The target is a tail assembly chaperone from an unclassified member of the Caudoviricetes, the tailed phages, and the sequence used here may be a single domain of it. The site is a mostly helical surface with adjoining loops, where hydrophobic side chains lie among charged ones.

Target sequence: MSQNTSTGTVLTGAGIDFFFKRRIISAFEIEARGMKMNRGPSALQQVKMLGLVPENSRSKKNGLKAIVAHIKELDPNYEPSENVKKLMA

The binder is a nanobody (VHH) with this starting sequence: QVQLVESGGGLVQPGGSLRLSCAASGFTLSNYFVNWYRQVPGQGLEWVTSISSGGNTYYADSVKGRFTVSRDNPKSTVSLQMNSLKPEDTGVYYCMAEPEYTSGGTHWGQGTQVTVSS

All structures and binding changes described here come from computer predictions, with no laboratory measurement behind them. Residues are numbered sequentially along each chain, not by an antibody scheme.

In the starting model, the binder's F33, W47, S50 and Y58 gather around target F19. Framework residues Y37, L45 and W108 cover a second hydrophobic patch, formed by target I30, M35 and M37. The binder's CDR3 loop runs over more polar ground, from target R22, S26 and E29 to the stretch between D75 and N83. Each design makes one substitution in the current lead, the best design so far, which at first is the starting nanobody.

The first substitution is E98D, which shortens a CDR3 glutamate that hydrogen-bonds to target S26 and lies near the like-charged E29. The result is a poorer predicted binder, with no reliable pose to inspect. Aspartate keeps the charge but has one less methylene group, so it may fall short of S26.

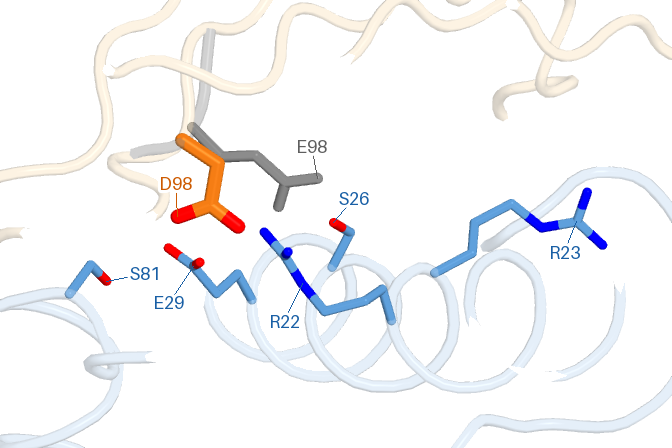
E98D with target R22, R23, S26, E29 and S81, showing the old side chain in gray, the new one in orange and target residues in blue. Each close-up shows one of several predicted models, with close polar atoms joined by dashes; only those that persist from model to model count as bonds in the text.

E100K reverses the charge of another CDR3 glutamate, which only grazes target R22, Y78 and E79. This design is predicted to bind far worse, and its placement on the target is uncertain. One plausible cause is repulsion between the lysine and R22.

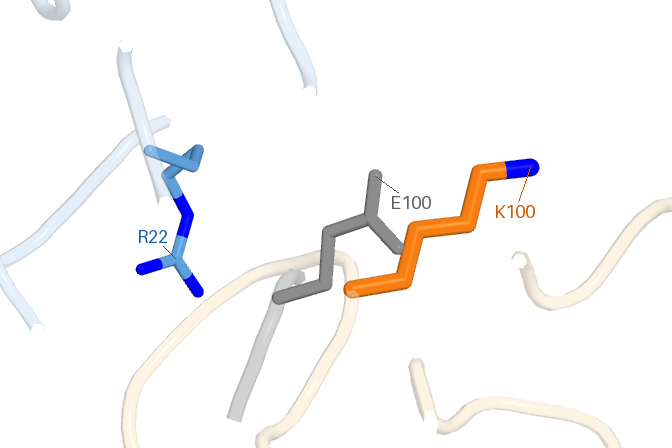
E100K beside target R22.

E100S replaces the same loosely engaged glutamate with a small, neutral serine. The modelled interface deteriorates sharply, again without a trustworthy pose. Serine would not repel target R22, which suggests that the negative charge is useful here even with little direct contact.

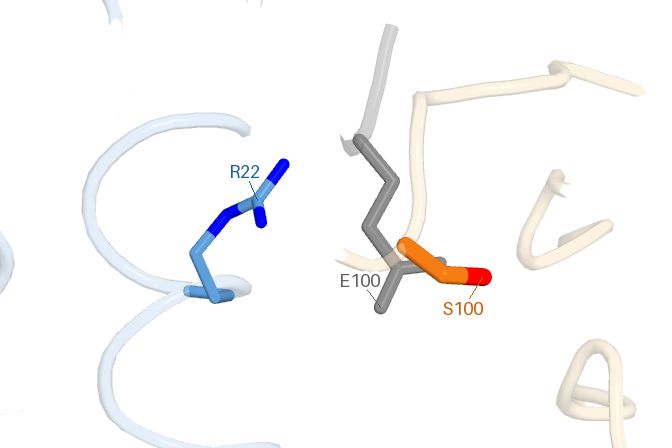
E100S, shown with target R22.

E100D keeps that charge near target R22, Y78 and E79, but on a shorter side chain. The design is a better predicted binder and becomes the current lead. D100 forms a salt bridge with R22 and the pose shifts: binder N35 gains a hydrogen bond to target R23, and binder Y101 settles against target D75. Taken together, the variants suggest that position 100 needs an acid, and that the shorter one meets R22 in a geometry that also suits its neighbours.

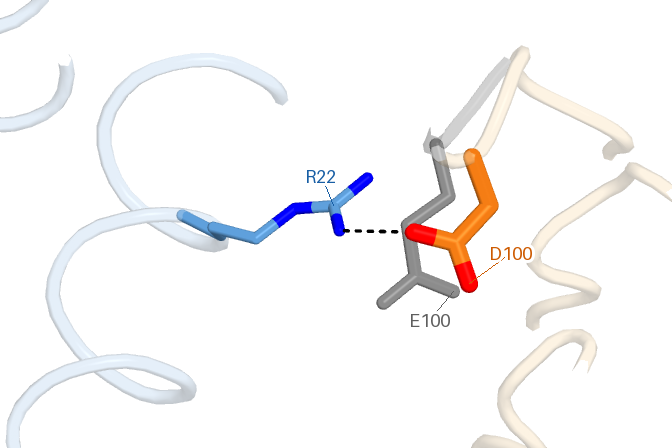
E100D next to target R22.

With D100 carried forward, S50N enlarges a CDR2 serine that rests against target F19. The substitution is predicted to diminish binding greatly, and no dependable pose emerges. S50 shares F19 with several aromatic binder residues, so there may be no room for a larger polar amide.

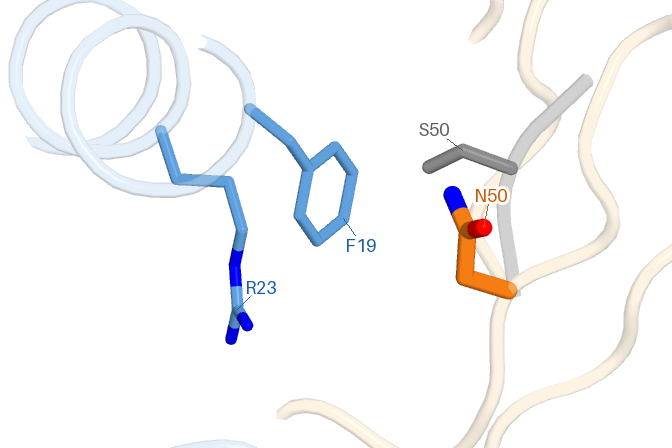
S50N with target F19 and R23.

G104L puts a side chain on a CDR3 glycine whose backbone hydrogen-bonds to the backbone of target E82. This makes a far poorer predicted binder, which cannot be placed with confidence. Leucine could form the same bond in principle, but the close approach may depend on glycine's small size or its unusual range of backbone angles.

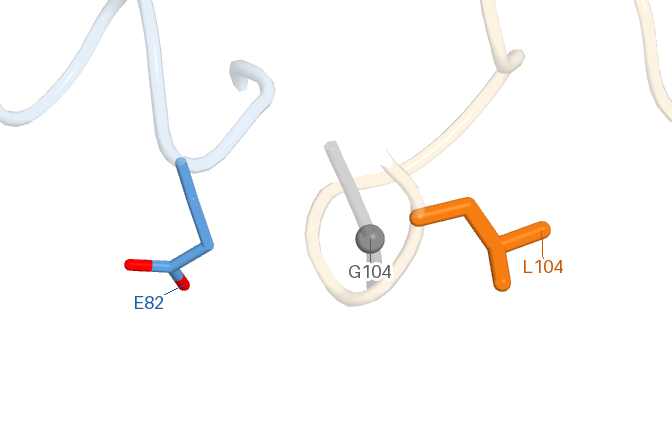
G104L beside target E82.

E98D now returns in a different setting. In the current lead, binder E98 forms salt bridges with target R22 and R23, while still bonding to S26 and lying near E29. The design is predicted to bind much worse and has no well-defined pose. The penalty is larger than before, probably because more interactions now depend on glutamate's reach. The same shortening can thus help at position 100 and hurt just two residues away.

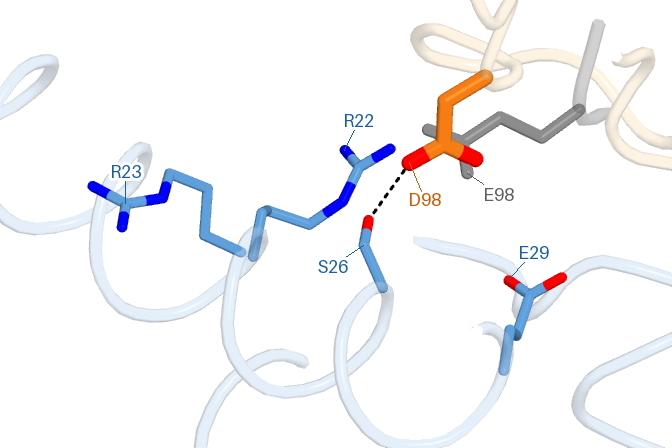
E98D among target R22, R23, S26 and E29.

P99L replaces the CDR3 proline between the two acids, which sits against target S81 and hydrogen-bonds through its backbone to R22. The modelled interface deteriorates severely, leaving the new contacts uncertain. Proline's ring restricts the backbone, and it may be what keeps binder E98 and D100 aimed at their partners.

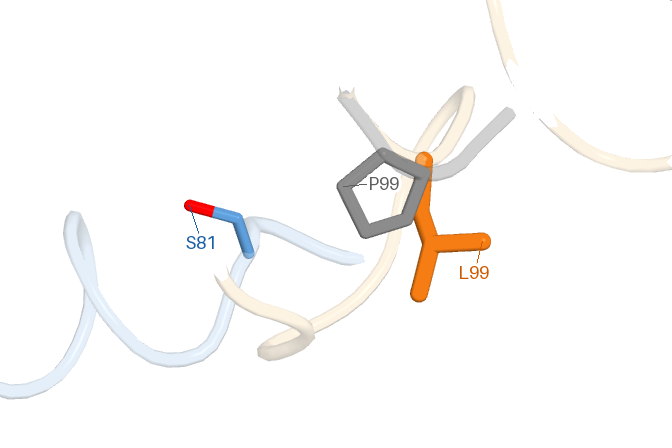
P99L laid onto the earlier design's pose, with target S81.

G105F adds an aromatic ring at a CDR3 glycine that makes only faint contact with target E82 and N83. The substitution is predicted to boost binding, and this design takes over as the current lead. F105 lies against E82, and new hydrogen bonds link binder S103 to target E79 and binder T106 to target N83. T106 gives up a bond to target S81, while binder E98 is no longer close to target E29. The ring probably fills unused space along E82 and helps seat the loop. Unlike its neighbour G104, this glycine appears to have room for a bulky replacement.

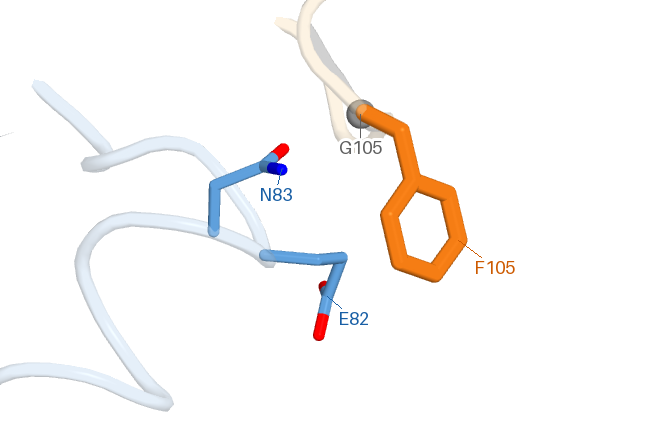
G105F with target E82 and N83.

In the lead carrying D100 and F105, P99D swaps the proline that contacts target R22 and S81 for an acid. The design is a much poorer predicted binder, without a convincing pose. An extra negative charge near R22 apparently cannot make up for the loss of proline's shape.

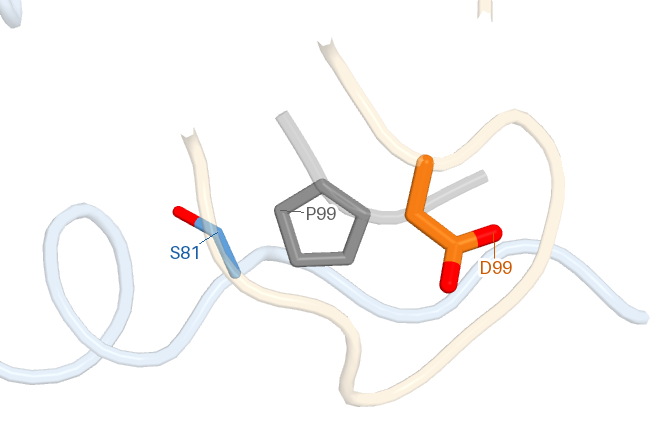
P99D beside target S81.

T102Y places a large aromatic residue at a CDR3 threonine that just brushes target E79. It is predicted to bind worse. The tyrosine makes no better contact with E79, and binder Y101 loses its packing against target D75 and Y78. Binder S103 trades its hydrogen bond to E79 for bonds to target E82 and K85, and binder E98 is back near target E29. The added bulk seems to rearrange the loop without contributing a useful contact itself.

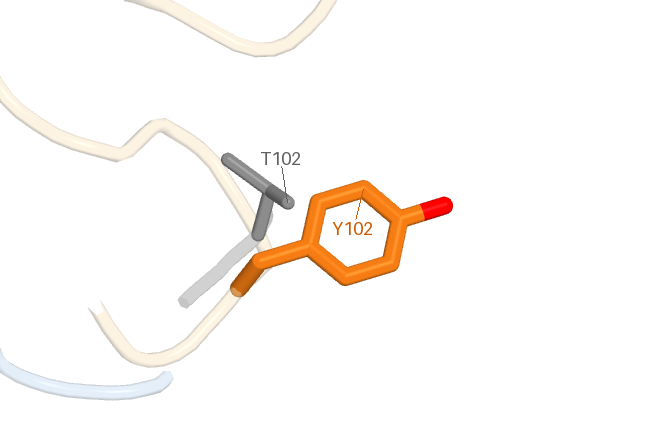
A close-up of T102Y in the binder.

P99S puts a small polar residue in place of the proline next to target S81 and R22. This is predicted to diminish binding steeply, and the pose is again unresolved. Hydrophobic, acidic and small polar replacements all fare badly, which points to proline's backbone constraint as the likely requirement.

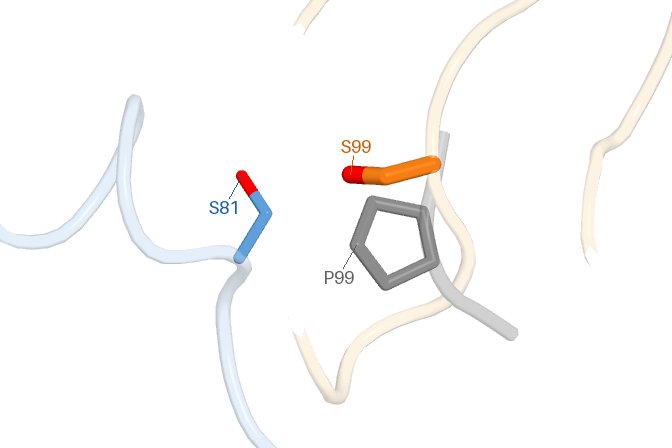
P99S, shown with target S81.

F33R brings a positive charge into CDR1, where the phenylalanine lies against target F19 and R22. The modelled interface deteriorates badly. R33 loses that packing and sits near the like-charged R22. Although binder W47 gains contact with target R23, binder N35 loses its hydrogen bond to R23, and E98 loses its salt bridges to R22 and R23. The substitution probably does double harm, uncovering F19 and disrupting the network around the target's arginines.

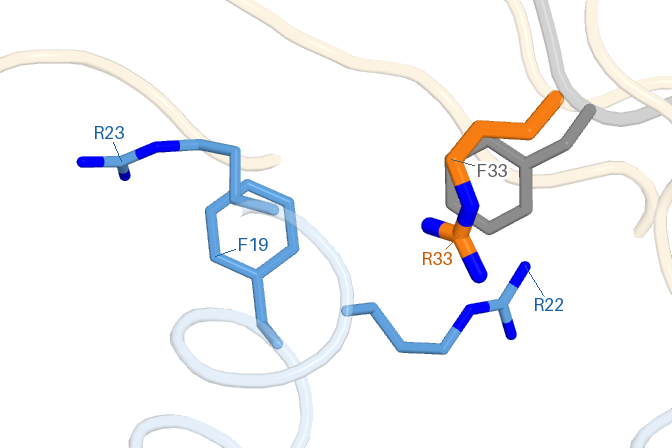
F33R with target F19, R22 and R23.

F105D exchanges the CDR3 ring resting on target E82 for a short acid. The result is a poorer predicted binder. D105 still touches E82, but the hydrogen bonds from binder S103 to target E79 and from binder T106 to target N83 disappear, and T106 returns to target S81. These changes undo gains that came with G105F, suggesting that the loop benefits from a broad, uncharged surface against E82.

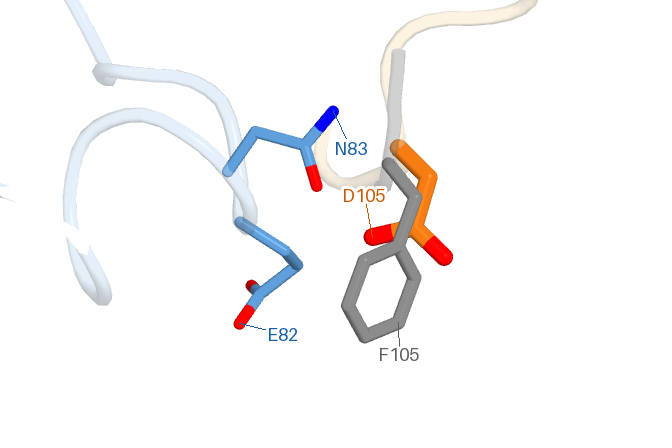
F105D beside target E82 and N83.

S103R replaces the CDR3 serine that hydrogen-bonds to target E79 with a long, positive side chain. Predicted binding is about the same, so the current lead stays. R103 lies along target E82 and forms a salt bridge with it, but it also approaches the positive target K85. The bond to E79 is lost, as is a bond from binder T106 to target N83, and the gains and losses appear to cancel.

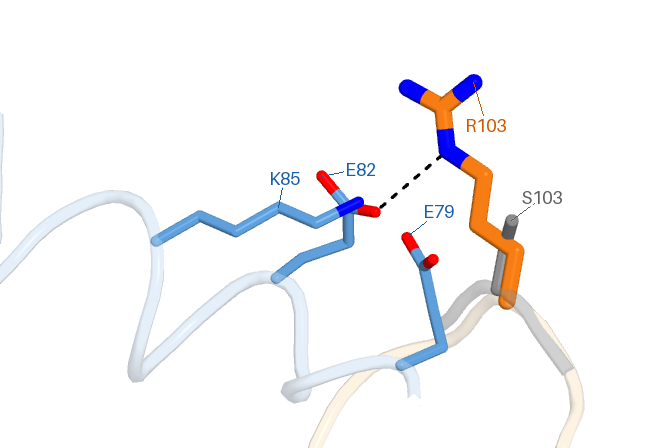
S103R among target E79, E82 and K85.

S103K puts lysine in place of the same serine, the partner of target E79. The modelled interface is essentially no better or worse, and the substitution is not kept. K103 rests against target E82 without a salt bridge and no longer bonds to E79. Position 103 seems able to exchange one modest contact for another at little cost.

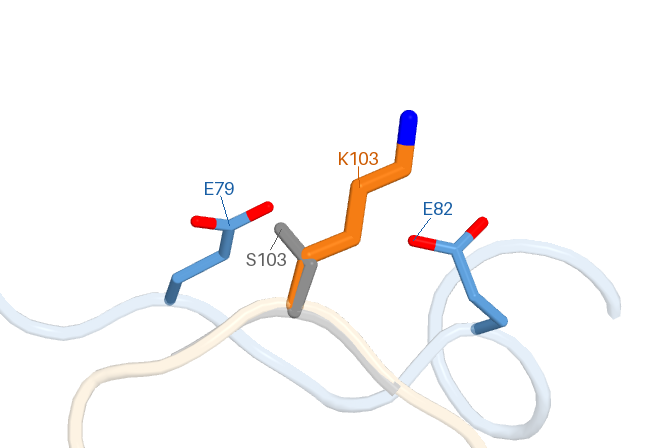
S103K with target E79 and E82.

The best design overall carries E100D and G105F. It is predicted to bind far better than the starting nanobody, and its interface is modelled with confidence.

Final sequence: QVQLVESGGGLVQPGGSLRLSCAASGFTLSNYFVNWYRQVPGQGLEWVTSISSGGNTYYADSVKGRFTVSRDNPKSTVSLQMNSLKPEDTGVYYCMAEPDYTSGFTHWGQGTQVTVSS

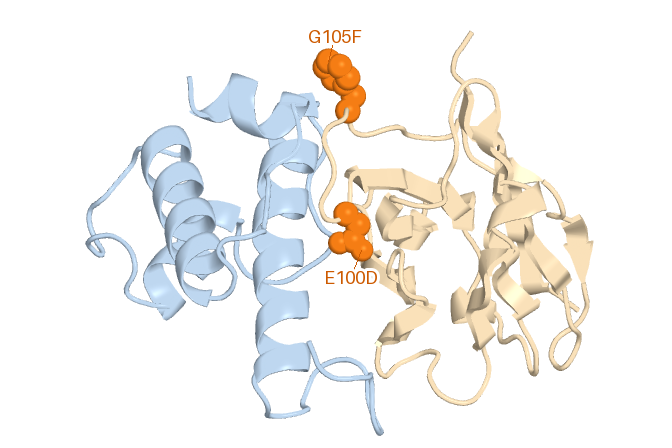
The whole final complex, with the target in pale blue, the binder in pale orange and the side chains changed by E100D and G105F as orange spheres.

For this target, the predictions favor a binder that meets R22 and R23 with precisely placed acids: a long glutamate at binder position 98 and a short aspartate at 100, with proline between them. Further along CDR3, they favor glycine at 104 for the backbone bond to target E82, and phenylalanine at 105 to lie against that same residue. Position 103 accepts serine, arginine or lysine about equally.

Around target F19, the preferred binder residues are an aromatic F33 and a small S50, alongside W47 and Y58. Binder Y37, L45 and W108 cover the target's I30, M35 and M37 patch, while binder Y101 bonds to target D75 and binder T106 to target E29 and N83. Among these, only positions 33 and 50 are varied, so the case for the others rests on modelled contacts alone.

The predictions argue against positive charge near target R22, whether at binder position 33 or 100, and against neutralizing position 100, shortening E98 or replacing P99. They also disfavor an acid in place of F105 and extra bulk at positions 50, 102 and 104.